Mutating a nanobody against a RinA family phage transcriptional activator from Clostridium

Target sequence: MNRYTQEQQIAEWLREYNSYKAGIENLTETLNDLSEEGLGINYDKDPSGPTNKFNSRVENVVIKIDKLNIKHRIKIMTNIVNSVDRALASLTDIQRKIIISRCIEGKYYYQFCYQLCISERTARRIKKEALHQMSIVIFGKE

Starting nanobody, numbered sequentially along the chain: QVQLQESGGGLVQAGGSLRLSCAASGNTLSFWYMGWYRQAPGKEREFVAAIAWDGSTDYADSVKGRFTISRDNAKNTVYLQMNSLKPEDTAVYYCASINSNYWGQGTQVTVSS

Computed backbone of the complex, before any changes:
Amino acid sequence: MNRYTQEQQIAEWLREYNSYKAGIENLTETLNDLSEEGLGINYDKDPSGPTNKFNSRVENVVIKIDKLNIKHRIKIMTNIVNSVDRALASLTDIQRKIIISRCIEGKYYYQFCYQLCISERTARRIKKEALHQMSIVIFGKE
Amino acid sequence: QVQLQESGGGLVQAGGSLRLSCAASGNTLSFWYMGWYRQAPGKEREFVAAIAWDGSTDYADSVKGRFTISRDNAKNTVYLQMNSLKPEDTAVYYCASINSNYWGQGTQVTVSS
């Protein structure tokens, strides 16, 4: 129930935010490729013979395990991205600009504070307020 | 670089319907959380609806049950179906890529009584 730990978790998710999205796309493509191999009519018409059937069955179990692992990873990463997206939507425009620039894009304060016409001290305060608001949206009120 | 183009705004009588469209172009990572905001004269821009890449949706309480957001990922287009329109819905409606903070130019929706 530690608010500080929740905000640190959000900062970590923000740092990896674009990597999670790219990962979801890559894993979705991998899952689709595995699904095409598993859907062929050849599966029902595999060559007869005990050793061929045994080897084909072992290969099918490995493919199913890989698909389940990929689906699980996609689910976890998607839940994180969706939580961040809803939290970003709850922010004011200046809060969101600071979170995107500082926490997602990794820019230093001098690279964006000028555009916003604020000091670094003010940007740090607004960032803290934004992370607090995001923690309420994602984890709920204490 | 992301570009967002709204269409479908206009004048409609109270109780009527409009369908807004938002065509997006650019990096697909920028289209993960798309939404609609609106701004009436003299007011702050307010959230209306959003839709994630997987199709899950979020709505402002003031529009739940009347507005429906949807997306077509093959066309990179987001839609807002607005039913049972009220004069209070009069505003400029903005399409947004919320996750990258890109905004369209806006389209006017005017609901007359």
């Amino acid at each position: 129930m530690n608010r500080y730990t929740q905000e640190q978790q959000i900062a970590e998710w923000l740092r990896e935010y674009n990597s999670y999205k790219a990962g979801i796309e890559n894993l979705t493509e991998t899952l689709n490729d595995l699904s095409e191999e598993g859907l062929g009519i050849n599966y029902d018409k595999d060559p007869s013979g005990p050793t061929n059937k045994f080897n084909s069955r072992v290969e099918n179990v490995v493919i199913k395990i890989d698909k389940l692992n990929i689906k699980h990873r996609i689910k976890i990463m998607t839940n994180i991205v969706n939580s961040v997206d809803r939290a970003l939507a709850s922010l004011t425009d200046i809060q969101r600009k600071i979170i995107i620039s500082r926490c997602i894009e990794g820019k230093y304060y001098y690279q964006f504070c000028y555009q916003l016409c604020i000091s670094e001290r003010t940007a740090r305060r607004i960032k803290k307020e934004a992370l607090h608001q995001m923690s309420i949206v994602i984890f709920g009120k204490e | 670089q992301v570009q967002l183009q709204e269409s479908g705004g206009g004048l409609v009588q109270a109780g009527g319907s409009l369908r807004l469209s938002c065509a997006a172009s650019g990096n697909t990572l920028s289209f993960w959380y798309m939404g609609w905001y609106r701004q009436a004269p003299g007011k702050e821009r307010e959230f209306v609806a959003a839709i994630a890449w997987d199709g899950s949706t979020d709505y402002a309480d003031s529009v739940k049950g009347r507005f429906t957001i949807s997306r077509d990922n093959a066309k990179n287009t987001v839609y807002l179906q607005m039913n049972s329109l009220k004069p209070e819905d009069t505003a400029v409606y903005y399409c947004a890529s919320i996750n990258s903070n890109y905004w369209g130019q806006g389209t006017q929706v005017t609901v007359s009584s």

Nothing here is measured in a lab: every structure and every effect on binding is a computed prediction.

Does the pair Tyr33→Lys and Ser100→Ala hurt or help the nanobody's binding? Prediction: It hurts badly. Tyr33 in CDR1 lies against the target's Asp85 and Arg86, while Ser100 in CDR3 only grazes the target's Ile100. Lysine replaces a flat ring with a flexible, charged chain, which might suit the aspartate but repel the arginine. The variant has no reliable modelled position on the target, and neither mutation can be blamed alone. The starting design remains the current lead.

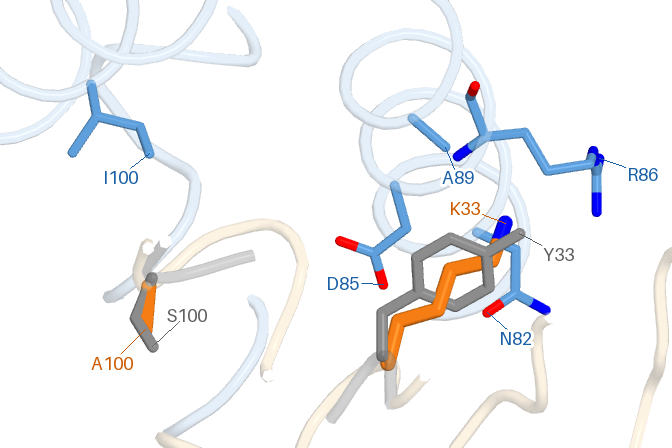
Tyr33→Lys and Ser100→Ala laid onto the earlier pose near target Asp85, Arg86 and Ile100, with old side chains gray, new ones orange and target residues blue. Throughout, dashed lines are the polar contacts of just the one model drawn; the description keeps to bonds found in a majority of the models.

Does Ala52→Pro favour or disfavour binding? Prediction: It strongly disfavours binding. Ala52 in CDR2 makes only glancing contact with the target's Asn82, and so small a contact does not explain why the docking becomes uncertain. Proline restricts the backbone and removes its amide hydrogen, so it may distort the loop.

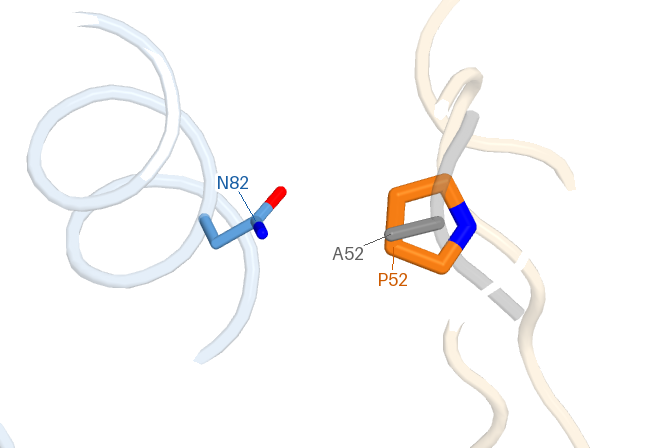
Ala52→Pro beside target Asn82.

How does binding shift, if at all, with Thr28→Asn and Tyr33→Ile? Prediction: It shifts far downward, leaving no convincing complex. Thr28 in CDR1 merely brushes the target's Glu25, so it has little contact to lose. Branched isoleucine may cover the target's Asp85 and Arg86 less well than the tyrosine ring does, though the two effects cannot be separated.

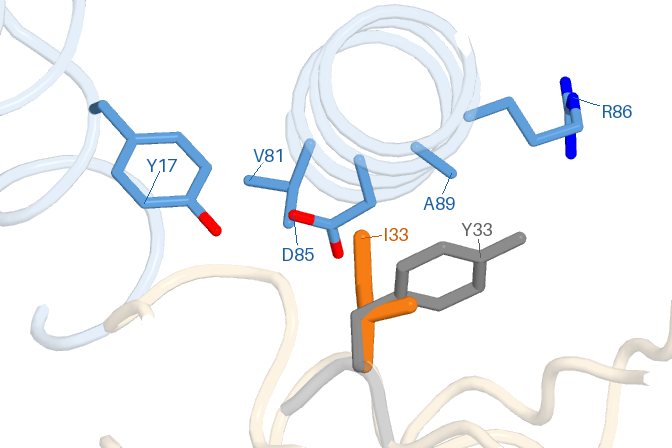
Tyr33→Ile laid onto the earlier pose near target Asp85 and Arg86.

Is Asn99→Asp a help or a hindrance? Prediction: A major hindrance. Asn99 in CDR3 rests against the target's Tyr17. Aspartate has almost the same shape but brings a negative charge near the target's Asp85 and cannot donate a side-chain hydrogen bond. Either difference could be why this variant finds no settled position.

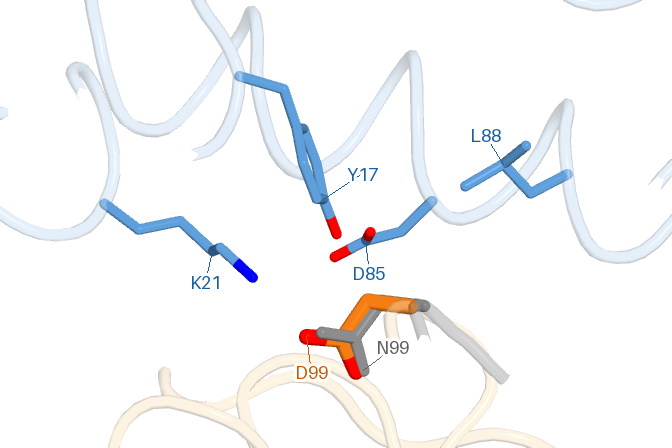
Asn99→Asp laid onto the earlier pose near target Tyr17, Lys21, Asp85 and Leu88.

Is Asn99→Leu favourable or unfavourable for binding? Prediction: Very unfavourable. A hydrophobic side chain might seem a good partner for the target's Tyr17, yet no dependable interface forms. Leucine is uncharged, so charge cannot be the whole story at this position. Its extra bulk or its lack of polar groups may be the trouble.

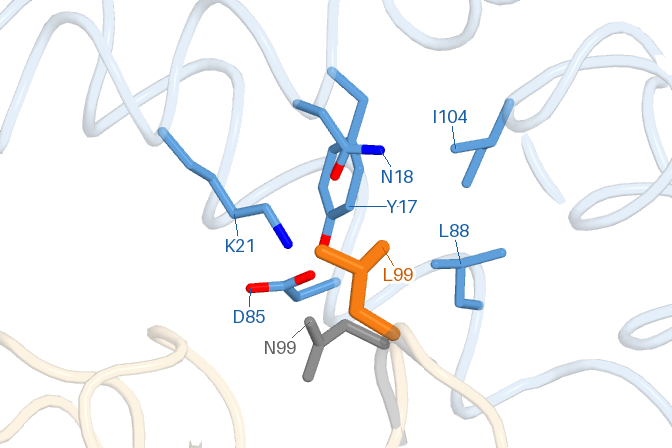
Asn99→Leu laid onto the earlier pose near target Tyr17, Asp85 and Leu88.

Which way does binding move with Asn99→Met? Prediction: Sharply downward. Methionine is unbranched and can bend around obstacles, but it too leaves the docking unresolved. Flexibility apparently does not make up for a longer, nonpolar side chain beside the target's Tyr17.

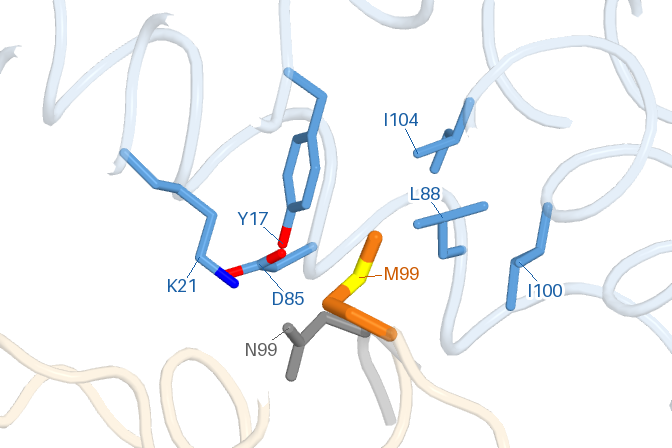
Asn99→Met near target Tyr17, Leu88, Ile100 and Ile104.

Does Asn101→Gln help or hurt? Prediction: It hurts, though less than the earlier mutations. Asn101 in CDR3 sits against the target's Arg96 and hydrogen bonds to it. Glutamine keeps the amide but carries it one carbon farther out, possibly spoiling that geometry. The variant's placement is too uncertain to confirm this.

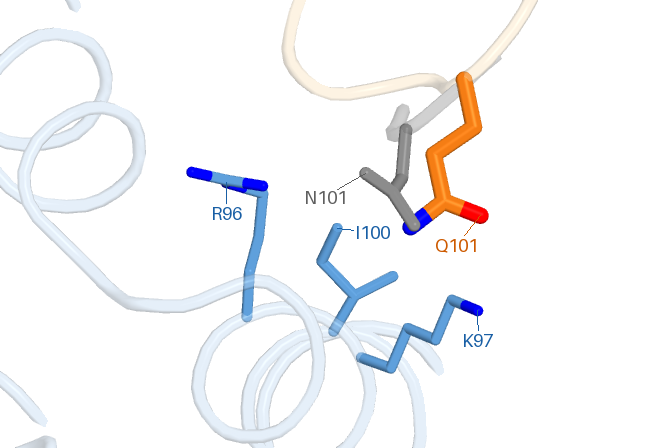
Asn101→Gln near target Arg96, Lys97 and Ile100.

Do Ser30→Asp and Ser56→Asp together favour binding or disfavour it? Prediction: They heavily disfavour it. Ser30 in CDR1 has no consistent contact with the target, and Ser56 in CDR2 just skims the target's Asn82. These contacts do not explain the loss of a credible complex. One possibility is that the added negative charge sits poorly near the nanobody's own Asp54 and Asp58.

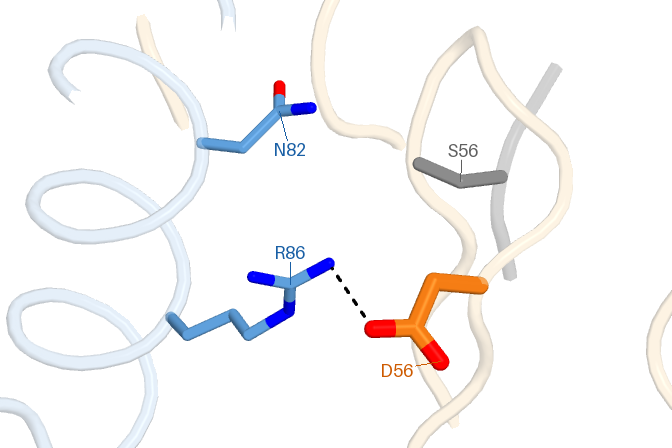
Ser56→Asp near target Asn82 and Arg86.

What happens to binding with Ser56→Phe and Ser100→Pro? Prediction: It falls steeply, and the nanobody cannot be placed with confidence. Both serines are marginal contacts, one by the target's Asn82 and the other by its Ile100. Phenylalanine could crowd a polar patch, and proline could bend CDR3 out of shape, but either or both may be responsible.

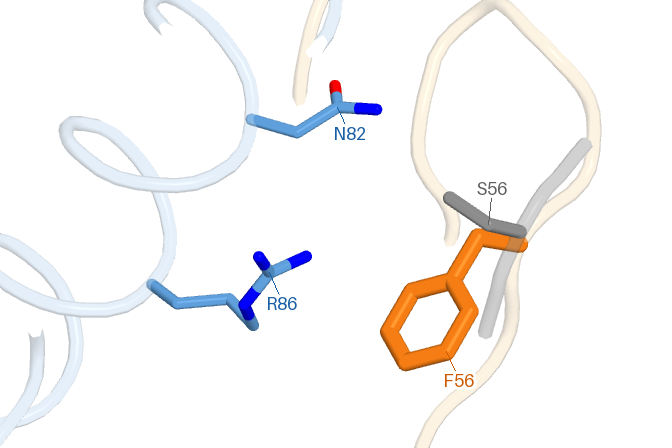
Ser56→Phe near target Asn82 and Arg86.

Are Tyr33→Phe and Ala52→Glu helpful or harmful? Prediction: Very harmful. Phenylalanine keeps the ring that meets the target's Asp85 and Arg86, dropping only the hydroxyl. Glutamate puts a long, charged chain where a methyl group sits near the target's Asn82. With both changed and no trustworthy arrangement to inspect, this variant cannot tell us whether the hydroxyl matters.

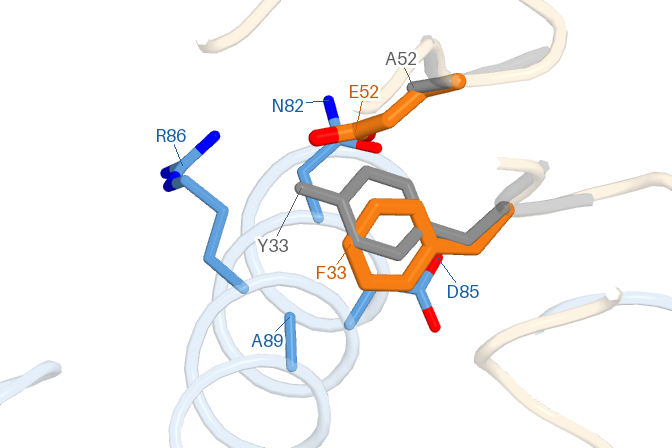
Tyr33→Phe and Ala52→Glu laid onto the earlier pose near target Asn82, Asp85 and Arg86.

Does Tyr33→Asp work for or against binding? Prediction: Strongly against, with no stable placement emerging. Here position 33 changes alone, so the loss belongs to it. Aspartate gives up the broad surface lying on the target's Asp85 and Arg86, and brings like charge toward Asp85. The site seems to suit tyrosine's size and neutrality.

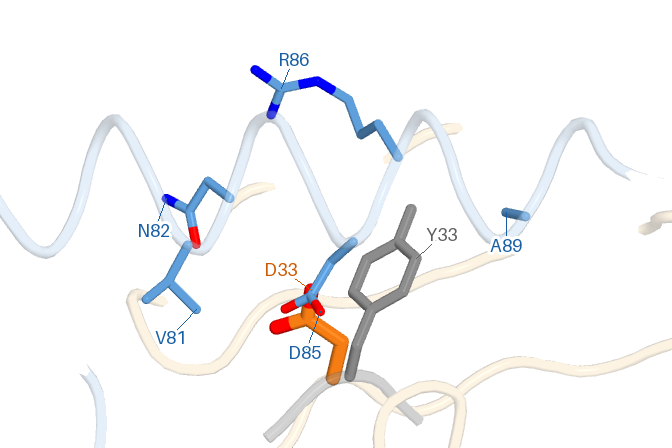
Tyr33→Asp laid onto the earlier pose near target Asn82, Asp85 and Arg86.

Does binding rise, fall or hold with Asn99→Tyr? Prediction: It falls a long way. A ring could in principle stack on the target's Tyr17, but no well-defined complex results. Acidic, aliphatic and aromatic replacements all fare poorly here, and none is smaller than asparagine, which suggests that space is tight. The starting design is still the current lead.

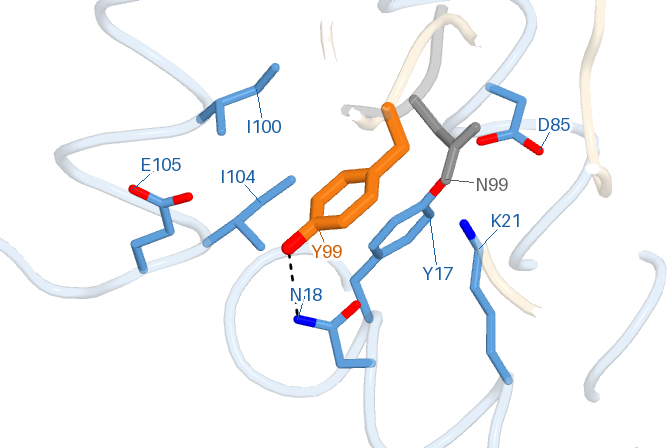
Asn99→Tyr near target Tyr17, Lys21, Asp85, Ile100 and Ile104.

Does combining Asp54→Glu with Asn99→Gly hurt or help? Prediction: It helps, and this variant becomes the current lead. In CDR2, Glu54 keeps the hydrogen bond that aspartate makes to the target's Asn82, now with a longer reach. Gly99 trades firm contact with the target's Tyr17 for light touches on Tyr17, Asp85, Leu88, Ile100 and Ile104. Removing the side chain may let CDR3 settle closer, consistent with a cramped site, although neither mutation is tested alone.

Other contacts move too. The nanobody's Thr28 gains a hydrogen bond to the target's Glu25, and Leu29 now leans on that glutamate. Its Asn101 lets go of the target's Arg96 and rests on Ile100 instead.

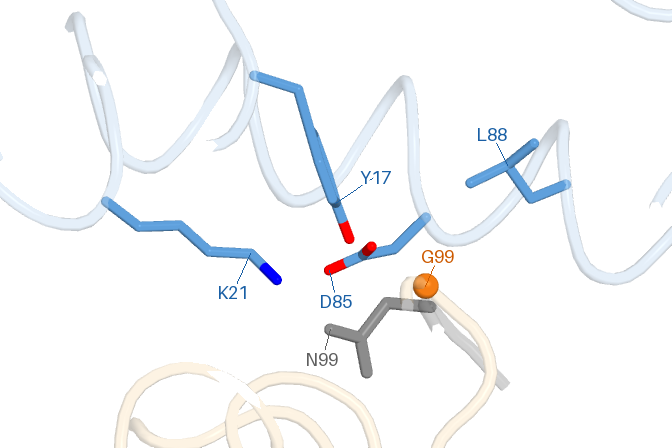
Asn99→Gly near target Tyr17, Lys21, Asp85 and Leu88.

On this new lead, does Thr28→Tyr favour or disfavour binding? Prediction: It favours binding, and the current lead now carries Tyr28, Glu54 and Gly99. Threonine's hydrogen bond to the target's Glu25 gives way to a ring lying against both Lys21 and Glu25. These long, charged side chains have hydrocarbon stems, which probably make a good bed for an aromatic ring.

Nearby, the nanobody's Trp53 picks up a hydrogen bond to the target's Glu25, Trp32 firms up against Val81, and Leu29 exchanges contact with Glu25 for Asn18. The nanobody's Tyr33 loses its contact with the target's Arg86 but stays on Asp85.

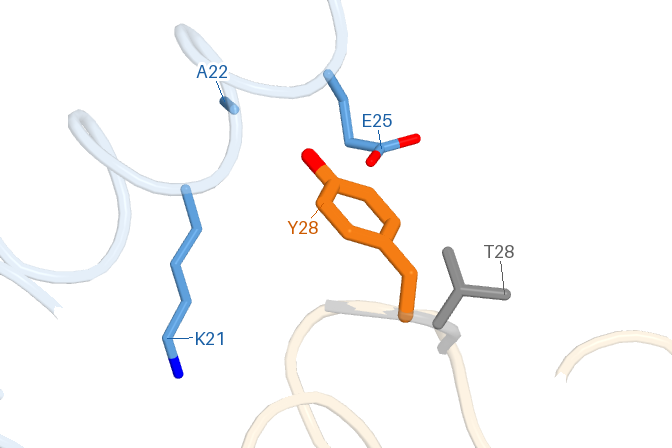
Thr28→Tyr near target Lys21, Ala22 and Glu25.

How does binding change, if at all, with Tyr28→Arg and Tyr33→Leu? Prediction: It drops far below that of the current lead. CDR1 loses two rings at once, one from the target's Lys21 and Glu25 and one from its Asp85, and the docking becomes unreliable. Arginine might pair with Glu25 but would also face Lys21. Every variant lacking Tyr33 does poorly, so leucine is a suspect, and arginine cannot be judged separately.

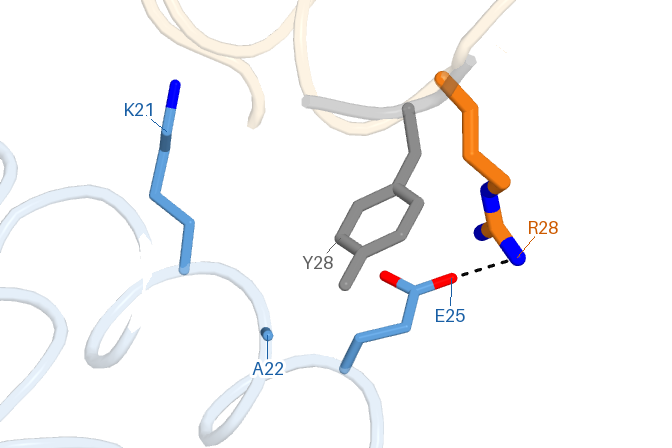
Tyr28→Arg near target Lys21, Ala22 and Glu25.

Do Tyr28→Trp and Ser56→Thr help or hurt binding? Prediction: They hurt, though the complex still forms. Trp28 keeps contact with the target's Glu25 but lies on Ala22 in place of Lys21. The nanobody's Leu29 also comes away from the target's Asn18, and its Trp53 no longer presses against Glu25. Thr56, like serine, only brushes the target's Asn82 and Arg86. The contacts point toward the larger ring as the cause, without ruling out threonine, and neither mutation is kept.

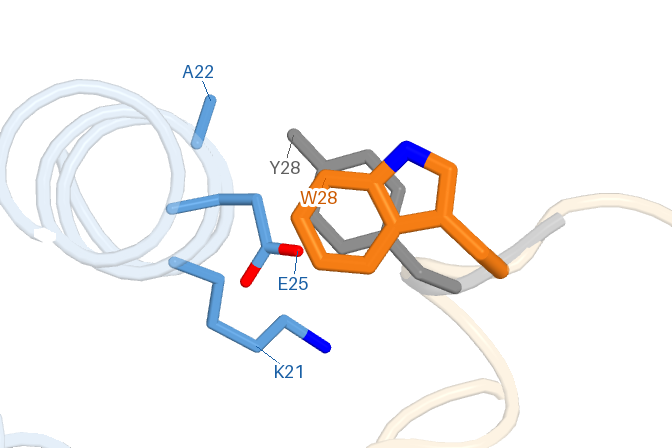
Tyr28→Trp near target Lys21, Ala22 and Glu25.

The best design overall carries Thr28→Tyr, Asp54→Glu and Asn99→Gly. It is predicted to bind far better than the starting nanobody, although confidence in its modelled interface is only moderate.

Final sequence: QVQLQESGGGLVQAGGSLRLSCAASGNYLSFWYMGWYRQAPGKEREFVAAIAWEGSTDYADSVKGRFTISRDNAKNTVYLQMNSLKPEDTAVYYCASIGSNYWGQGTQVTVSS

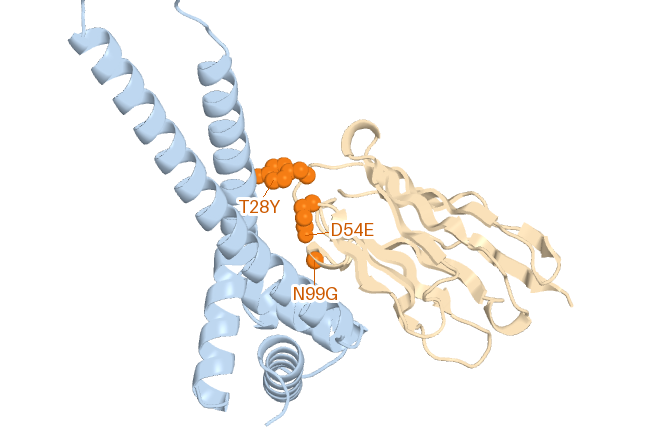
The final complex, with the target pale blue, the nanobody pale orange and the side chains that differ from the start as orange spheres.

What, then, does this target want from a binder? The predictions favour aromatic and hydrophobic side chains along its helical face. In CDR1, Tyr28 covers the target's Lys21 and Glu25, Leu29 meets Asn18 and Lys21 and makes a backbone hydrogen bond to the latter, Trp32 lies on Lys21, Ile24 and Val81, and Tyr33 sits on Asp85. In CDR3, Ile98 rests on the target's Leu88 and Ala89.

Polar partners complete the modelled interface. In CDR2, Trp53 hydrogen bonds to the target's Glu25, Glu54 bonds to Asn82 while touching Thr78, and Asp58 forms a salt bridge with Arg86. The framework contributes Tyr37, bonded to the backbone of the target's Ala89, and Arg45, paired with Asp93. The nanobody's Asn101 again bonds to the target's Arg96 in the final model. Several of these positions are never varied, so their roles rest on contacts alone.

The predictions favour keeping Tyr33 and Asn101, choosing tyrosine at position 28, and pairing glycine at 99 with glutamate at 54. They argue against bulk or negative charge at 99, proline at 52 and a longer amide at 101. Nor do they offer any reason to replace the serines at 30, 56 and 100, though these change only alongside other mutations.